User: How does this antibody Fv sit on its target, a nucleoid-associated protein from a marine sediment metagenome?

Target: MNKKIVGESGAGLVKITLNYLGKAIQVEIDDLIFKETDKQLVSDLFVAALNNVFEKYDTIIKEQIAKTYGIGKNTSLPPLMPGTNGFKN

Starting design: VH: QVQLKQSGPGLVQPSQSLSITCTVSGFSLTSYSVHWVRQSPGKGLEWLGVINSGGSTSYNTPFTSRLSINKDNSKSQVFFKMNSLQSNDTAIYYCARQPNDYDPYFDYWGQGTLVTVSA VL: DILLTQSPVILSVSPGERVSFSCRASQSVSIVLHWYQQRTNGSPRLLIKYVKKLESGIPSRFSGSGSGTDFTLSINSVESEDIADYYCQQSRRSPTTFGAGTKLELK

Modelled complex:
């Protein structure tokens, strides 16, 4: 299982990678951020990258579930990321 | 192919309204914000406002009383309307795409619409 | 509003020379500064985002540096296709603002 989901913010200044089980496995941080003194900007970029990867995870996994189980595209699946507690390995 | 195509040039009488339509292709207006920027000899490039993917708008303060931005997602069209034009509103008006909420720059621009406010 | 001051107004160079464009902000914009190219009769074209991140399709002879209030765009060997106006943009503070531009011309 080599599939990964990458979210990013700030044109790649922060990248966060999940696997298909929804576990975070890597954070990549651009050198520009390490020298940055604007803490609010840095915090906003991390929040943005997290939200981006969570949105991608939800979309990709819901599509995979629908394809695997033959569920029609009109079937609504529950949220799988942020604010959900429903992940199961 | 991402494209933003604007309605053609306009001659506007003082105190009249300006309307420009930006027709987009290669992306959905439900997923991207579209901004309006003008370019004039007096003030150069000047940000005017934005309509986001959800339809909310924000306008640069000098324009809040006379600028309205709307869209029709199904027609892939963004509508720019500005009232009470004067000679210093003569400029090239652009629509431009922001690639996502967390990247506040413009990766694709329309061809521009020259608007001349007659003396 | 944050004022961006670009200098010089005009750069005149020979092909193959290295050039640098200056952009200075009236207050810190951290690293949230972007660069655009505009050729005659063209629309602005995104070159660099977040100080140094090259936009896809932009030649590697373009580069950027700086942070805070002082920023530089550089072309390490100017080509004739680089004749254009160059603008910086800050988007750290609303409203986003642009510099007045620097014109690059060949001798």
């Amino acid at each position: 299982m080599n599939k990964k989901i990458v979210g990013e913010s700030g044109a790649g200044l922060v990248k966060i990678t999940l696997n298909y089980l929804g576990k975070a496995i890597q954070v990549e941080i651009d050198d520009l951020i390490f020298k940055e003194t604007d803490k609010q900007l840095v915090s906003d970029l991390f929040v943005a990258a997290l939200n981006n990867v969570f949105e991608k995870y939800d979309t990709i996994i819901k599509e995979q579930i629908a394809k695997t189980y033959g569920i029609g595209k009109n079937t609504s699946l529950p949220p799988l990321m942020p604010g959900t507690n429903g992940f199961k390995n | 192919q991402v494209q933003l195509k604007q309605s053609g040039p306009g001659l506007v009488q003082p105190s009249q309204s300006l309307s420009i339509t930006c027709t987009v292709s290669g992306f959905s207006l439900t997923s991207y914000s579209v901004h309006w920027v003008r370019q004039s000899p007096g003030k150069g490039l000047e940000w005017l406002g934005v309509i986001n993917s959800g339809g909310s708008t924000s306008y640069n303060t000098p324009f809040t009383s006379r600028l309205s931005i709307n869209k029709d997602n199904s027609k892939s069209q963004v509508f720019f309307k500005m009232n009470s034009l004067q000679s210093n509103d003569t400029a090239i008006y652009y629509c431009a795409r922001q690639p996502n909420d967390y990247d506040p720059y413009f990766d694709y621009w329309g061809q521009g619409t020259l608007v001349t406010v007659s003396a | 509003d944050i004022l961006l001051t670009q200098s010089p107004v005009i750069l005149s160079v020979s092909p193959g020379e290295r050039v640098s464009f200056s952009c200075r902000a009236s207050q810190s914009v951290s690293i949230v500064l972007h660069w655009y190219q505009q050729r005659t009769n063209g629309s602005p074209r995104l070159l660099i985002k977040y100080v140094k991140k090259l936009e896809s399709g932009i030649p590697s002879r373009f580069s950027g540096s700086g942070s805070g209030t002082d920023f530089t765009l550089s072309i390490n060997s100017v080509e004739s296709e680089d004749i254009a106006d160059y603008y910086c943009q800050q988007s750290r503070r609303s409203p986003t603002t642009f510099g007045a531009g620097t014109k690059l011309e060949l001798k």

Expert: Every structure and outcome here is computed, not measured. Numbering is sequential along each chain, and residues without VH or VL are the target's.

VH Tyr102 rests on helical Ala48, while VH Asp103 hydrogen-bonds to the Gly10–Ala11 loop backbone. VL Ile31, Val32 and Tyr50 cover Leu13, Leu32 and Leu41 between them. VL Lys53 and Arg92 form salt bridges with Asp30 and Asp38, respectively.

User: What about valine in place of VH Tyr102, leucine in place of VL Lys53 and valine in place of VL Arg92?

Expert: This round is predicted to be severely damaging. No reliable pose emerges, plausibly because both salt bridges disappear.

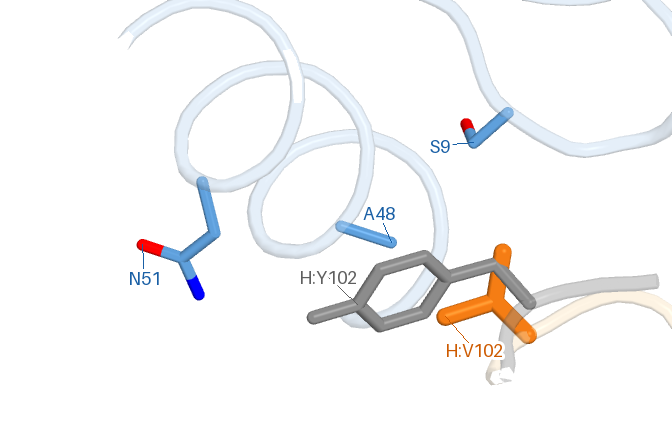
Valine at VH 102 near Ala48, with old side chains gray, new ones orange and target residues blue. These views use one predicted model apiece and draw its polar contacts as dashes; the discussion ignores those that don't recur across predictions.

User: Suppose methionine replaces both VH Tyr102 and VL Tyr50, which covers Gly10, Ala11 and Leu13, and tyrosine replaces VL Ser30, hydrogen-bonded to Glu36?

Expert: Heavy damage is predicted, with no dependable placement. Flexible methionines may substitute poorly for flat rings.

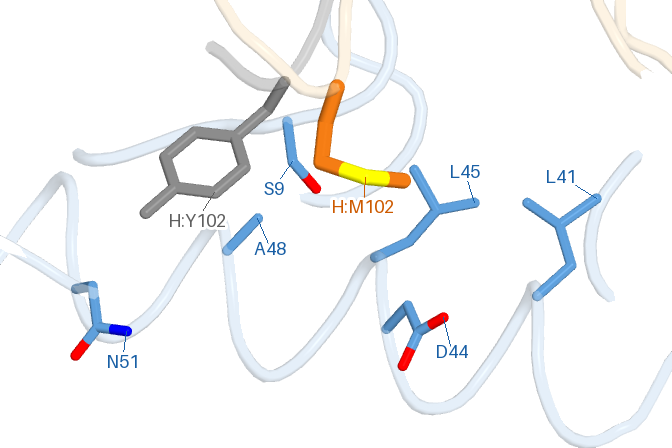
Methionine at VH 102 near Leu45 and Ala48.

User: And alanine in place of VL Ser30, with asparagine in place of VL Lys52, which lies against Leu32?

Expert: The pair is predicted to be advantageous and becomes the incumbent, the design to beat. VL Ala30 touches Asp38 without the Glu36 bond, and VL Asn52 only grazes Leu32. These contacts leave the gain unexplained.

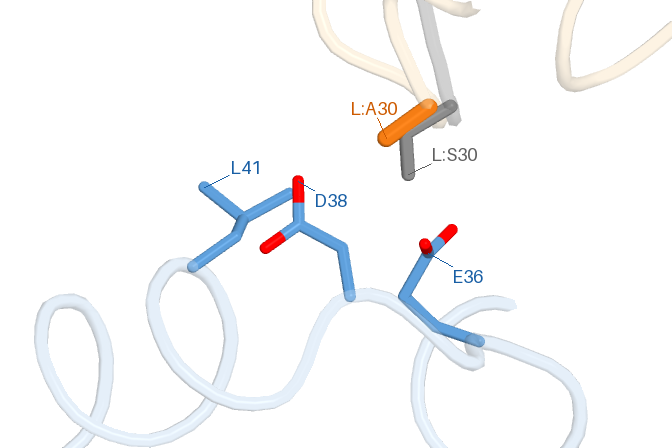
Alanine at VL 30 near Glu36 and Asp38.

User: Lysine in place of VL Ile31, on Leu32, and phenylalanine in place of VL Val32, on Leu41?

Expert: They are predicted to be very damaging, leaving the pose uncertain. Charge and extra bulk probably suit this leucine patch badly.

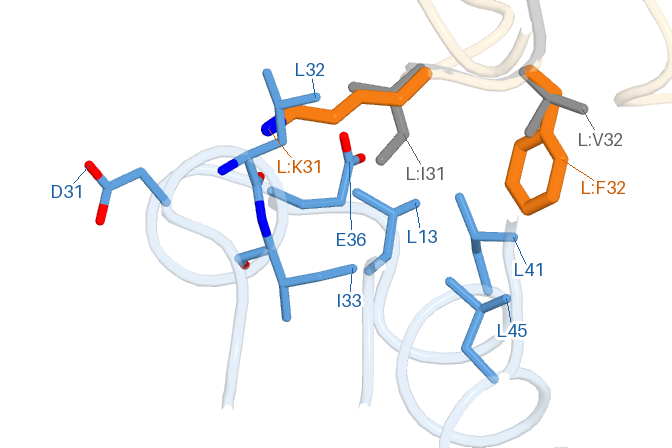
Lysine at VL 31 and phenylalanine at VL 32, laid onto the earlier pose near Leu32 and Leu41.

User: How about histidine in place of VH Tyr102, glutamate in place of loop-binding VH Asp103, and glutamine in place of VL Lys53?

Expert: These are predicted to be damaging. VH His102 meets Leu45 and Ala48, and VH Asp101 takes over the loop bonds from VH Glu103. VL Gln53 touches Leu13 but loses the Asp30 bridge, a possible cost.

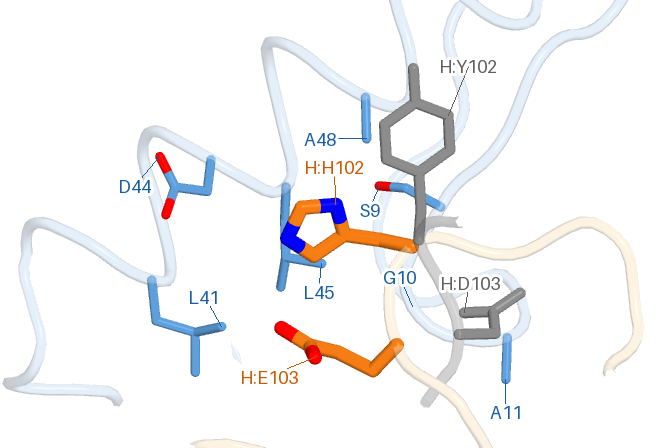
Histidine at VH 102 and glutamate at VH 103 near Gly10, Ala11 and Ala48.

User: Take glutamate in place of VH Tyr105, which grazes Ala11, serine in place of VL Ala30, and alanine in place of VL Val32.

Expert: The prediction is severely damaging, without a credible pose. Alanine may be too small to cover Leu41.

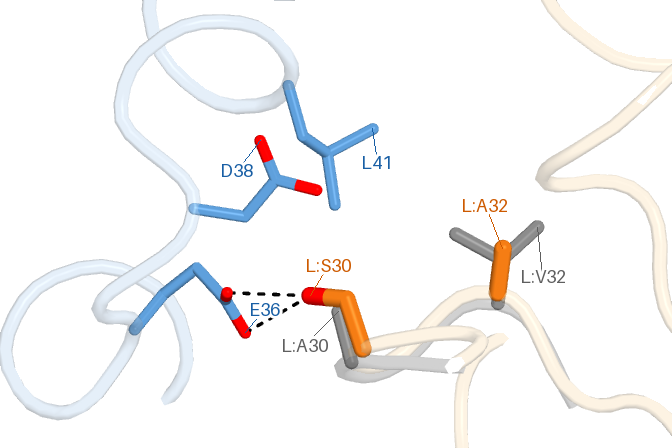
Serine at VL 30 and alanine at VL 32 near Asp38 and Leu41.

User: What if arginine replaces VH Asp103, leucine replaces VL Ala30, beside Asp38, and phenylalanine replaces VL Ile31?

Expert: That is predicted to be highly damaging, with no settled placement. Three larger side chains could crowd the interface, and arginine cannot accept backbone hydrogen bonds as aspartate does.

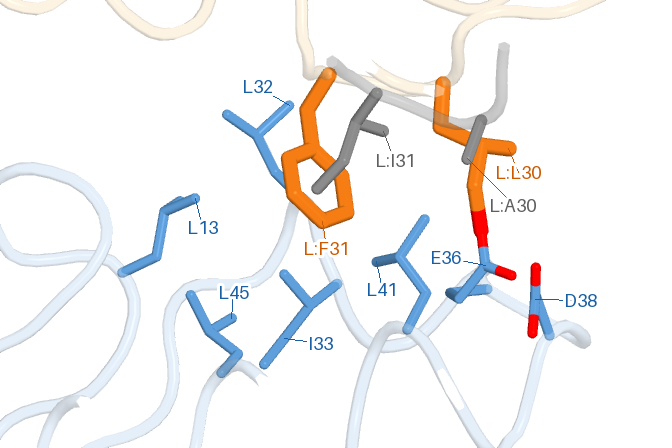
Leucine at VL 30 and phenylalanine at VL 31 near Leu32 and Asp38.

User: Phenylalanine in place of VH Tyr102, histidine in place of VL Tyr50, and isoleucine in place of VL Arg92, which touches Asp38 and Leu41?

Expert: Major damage is predicted, and the pose changes. VH Phe102 lands on Glu8, VL His50 on Ala11, and VL Ile92 on Leu41, Leu45 and Asn89. Losing the Asp38 bridge may unanchor the Fv.

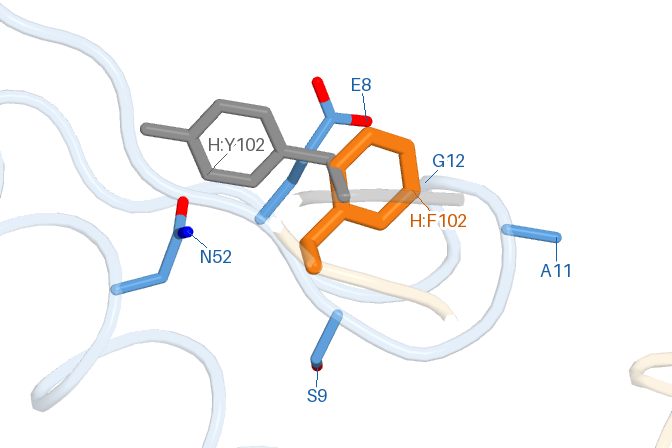
Phenylalanine at VH 102 near Glu8, with the old binder laid onto the new pose.

User: Consider threonine in place of VH Asp103, leucine in place of VL Ile31, and histidine in place of VL Tyr50, on Gly10 and Leu13.

Expert: This round is predicted to be damaging. VL Leu31 spans Leu13, Leu32 and Glu36, and VL His50 hydrogen-bonds to Gly10. VH Thr103 leaves the loop to VH Asp101, perhaps an inferior arrangement.

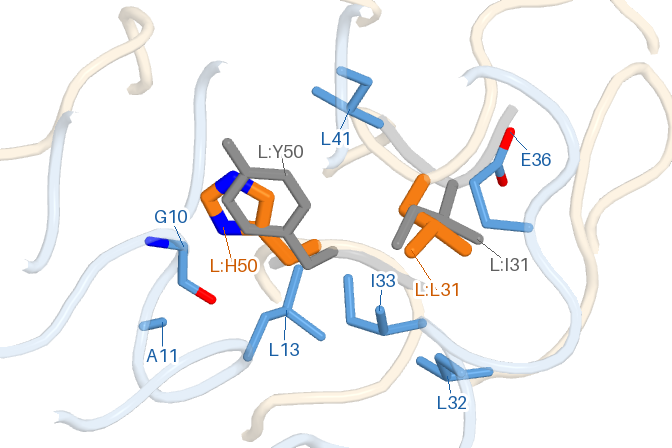
Leucine at VL 31 and histidine at VL 50 near Gly10, Leu13 and Leu32.

User: Tryptophan in place of VH Asn52 and valine in place of VH Pro104, both lacking steady contacts, plus aspartate in place of VL Asn52, which skims Leu32?

Expert: Predicted to be advantageous, all three join the incumbent. VH Trp52 and Gly54 engage terminal Asn89, while VH Val104 and VL Asp52 add no direct contact. VH Asp103 loses its Ala11 bond, but VH Tyr102 gains Asp44 and Leu45; broader helix coverage may help.

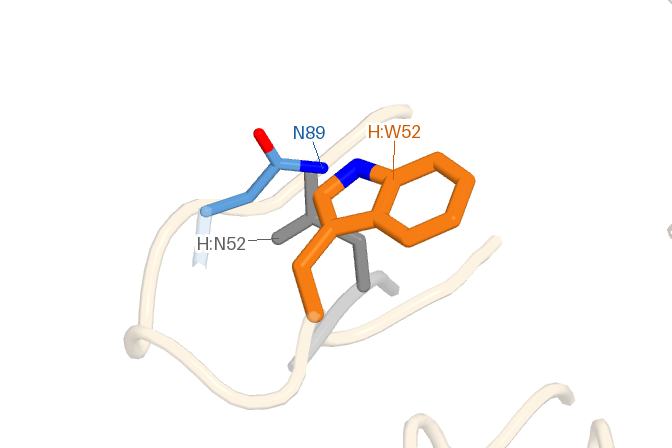
Tryptophan at VH 52 beside Asn89.

User: Now glycine in place of that VH Trp52, threonine in place of VH Asn100 and leucine in place of VL Val51, the latter two without lasting contacts?

Expert: These too are predicted to be advantageous and carry forward. The hold on Asn89 fades and VH Thr100 stays clear, but VL Leu51 and Ile31 settle against Leu32. Nonpolar packing there seems more valuable than gripping the tail.

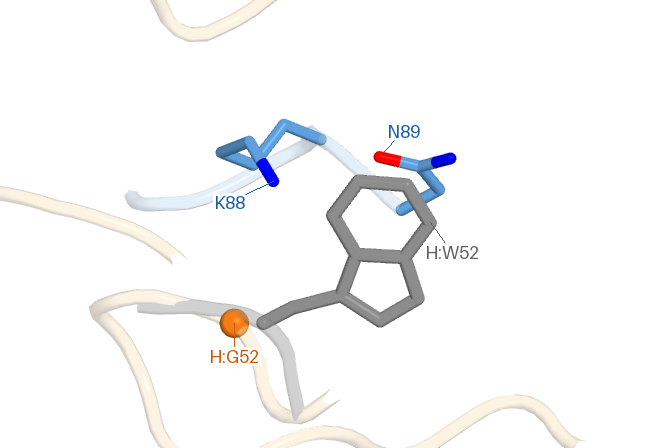
Glycine at VH 52 near Lys88 and Asn89.

User: What of asparagine in place of VH Asp101, which brushes Lys88 and Asn89, phenylalanine in place of VH Tyr102, and asparagine in place of VL Tyr50?

Expert: The set is predicted to be very damaging and yields no trustworthy pose. Asparagine probably cannot cover Leu13 as a ring does.

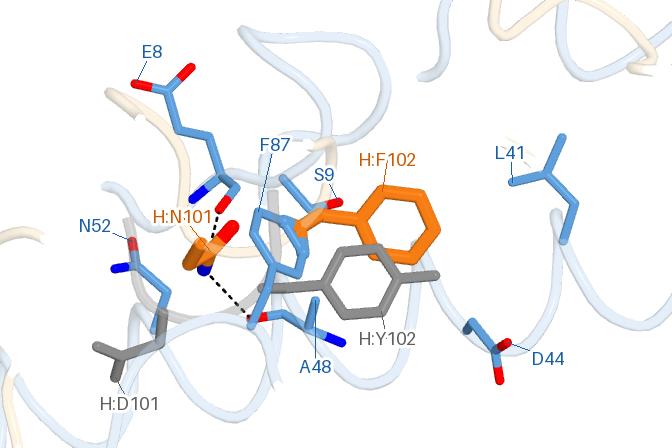
Asparagine at VH 101 and phenylalanine at VH 102 near Asp44 and Ala48.

User: Proline in place of both VH Tyr105, near Ala11, and VL Val32, with serine in place of VL Asp52, near Leu32?

Expert: Severe damage is predicted. VL Pro32 keeps Leu41, but the pose shifts, and VH Tyr102 trades Asp44 and Leu45 for Gly10, Asn51 and Asn52. The prolines may distort their loops.

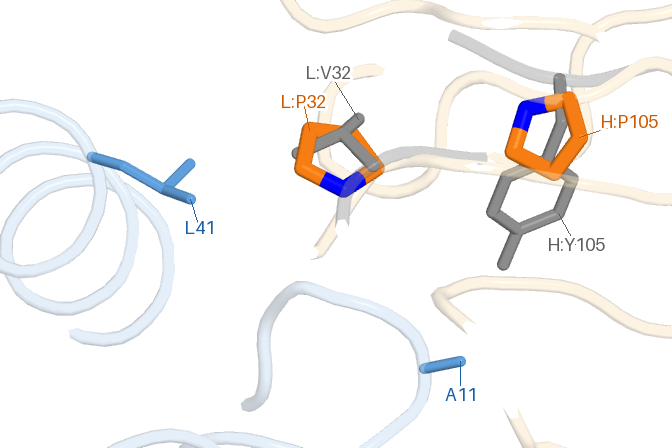
Prolines at VH 105 and VL 32 near Ala11 and Leu41.

User: And threonine in place of VH Asp101, leucine in place of helix-packing VH Tyr102, and isoleucine in place of VL Tyr50?

Expert: They are predicted to be highly damaging, with placement unresolved. Hydrophobicity alone apparently cannot replace the two tyrosines.

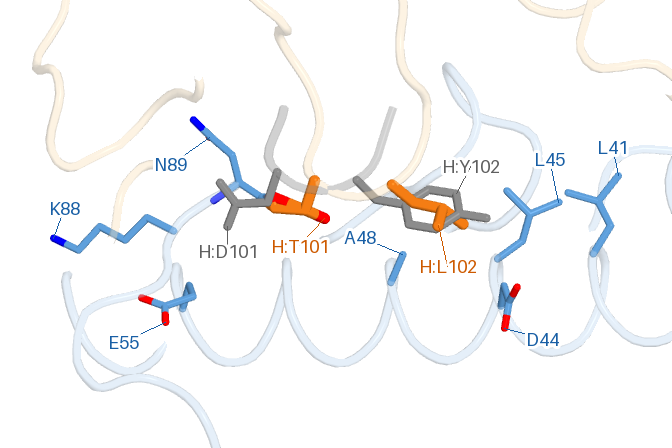
Threonine at VH 101 and leucine at VH 102 near Leu45 and Ala48.

User: Suppose arginine goes in place of VH Ser33, skimming Asn89, VH Tyr105, skimming Ala11, and VL Lys53, paired with Asp30?

Expert: That is predicted to be damaging, although VH Arg33 hydrogen-bonds to Asn89 and VL Arg53 keeps the bridge. VH Asp103 cedes Gly10 to VH Asp101, and VL Ile31 leaves Leu13, possibly outweighing the gain.

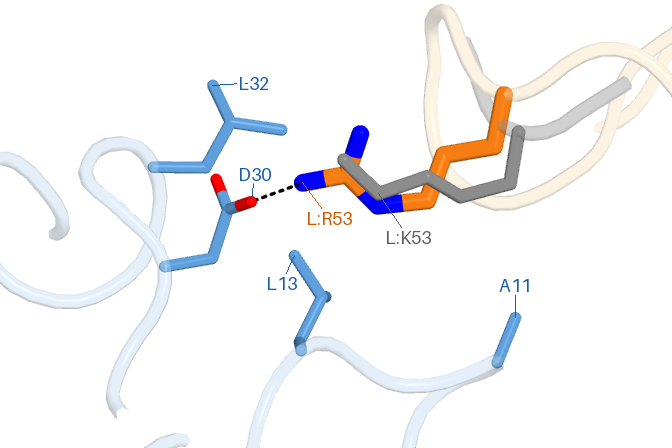
Arginine at VL 53 near Leu13 and Asp30.

User: Leucine in place of VH Gly52 and tyrosine in place of VH Asp101, both near Asn89, with glutamine in place of VL Arg92?

Expert: The round is predicted to be severely damaging, and no convincing pose forms. Neutral glutamine forfeits the Asp38 bridge, a likely contributor.

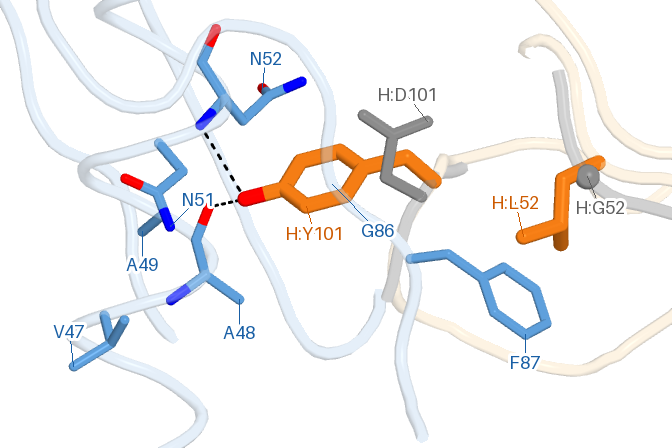
Leucine at VH 52 and tyrosine at VH 101 near Ala48 and Phe87.

User: Aspartate in place of VH Ser53, which grazes Lys88, and leucine in place of VL Val32, on Leu41?

Expert: The pair is predicted to be very damaging. Both new residues touch those same partners, but VL Ala30 loses Asp38. Leucine may wedge the surfaces apart, though the contacts explain little.

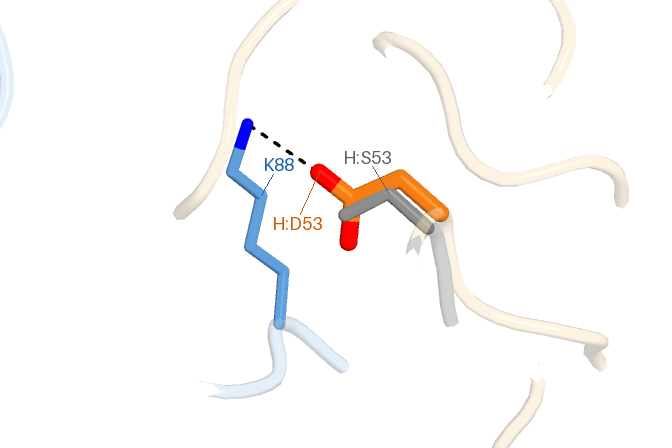
Aspartate at VH 53 beside Lys88.

User: What about glutamine in place of VH Ser56, near Asn89, and tyrosine in place of both VH Asp101 and bridging VL Lys53?

Expert: These swaps are predicted to be damaging. VH Gln56 reaches Phe87, and VH Tyr101 meets Asn51, Asn52 and Glu55. That probably cannot repay losing the Asp30 bridge and VL Ile31's packing on Leu13 and Leu32.

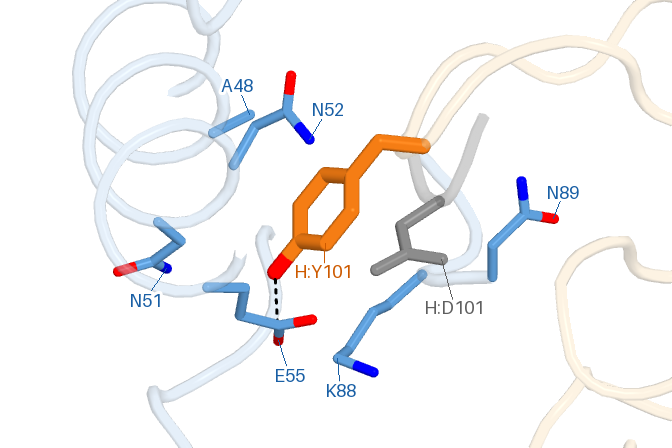
Tyrosine at VH 101 near Asn51, Asn52 and Glu55.

User: Which design comes out best, and what does this target want?

Expert: The incumbent carrying VH Gly52, Thr100 and Val104 with VL Ala30, Leu51 and Asp52 is predicted to be far better than the start, with a confidently modelled interface.

Final design: VH: QVQLKQSGPGLVQPSQSLSITCTVSGFSLTSYSVHWVRQSPGKGLEWLGVIGSGGSTSYNTPFTSRLSINKDNSKSQVFFKMNSLQSNDTAIYYCARQPTDYDVYFDYWGQGTLVTVSA VL: DILLTQSPVILSVSPGERVSFSCRASQSVAIVLHWYQQRTNGSPRLLIKYLDKLESGIPSRFSGSGSGTDFTLSINSVESEDIADYYCQQSRRSPTTFGAGTKLELK

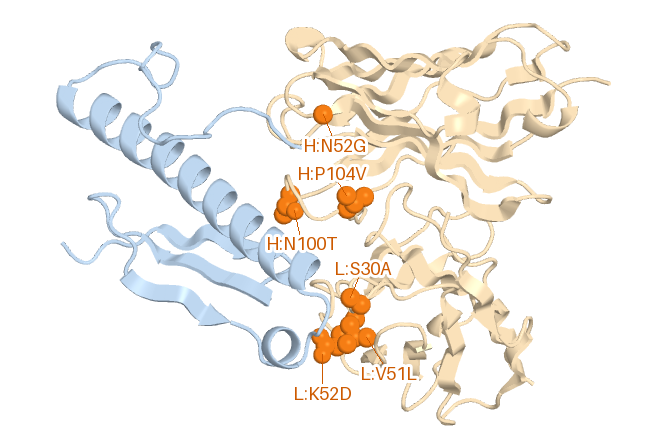
The final complex, target pale blue and binder pale orange, with side chains changed from the start as orange spheres.

Swaps always come in groups, so individual roles are inferred. The predictions favor aliphatic cover for Leu13, Leu32 and Leu41: isoleucine at VL 31, valine at VL 32 and leucine at VL 51, beside a small residue at VL 30. They favor tyrosine at VH 102, against Asp44, Leu45 and Ala48, and at VL 50, against Gly10 and Leu13. The preferred polar anchors are VH Asp103 on the Gly10 backbone, VL Lys53 on Asp30 and VL Arg92 on Asp38.

They disfavor removing those charges, replacing either tyrosine, resizing VL Val32, or chasing the target's tail at the expense of the leucine patch.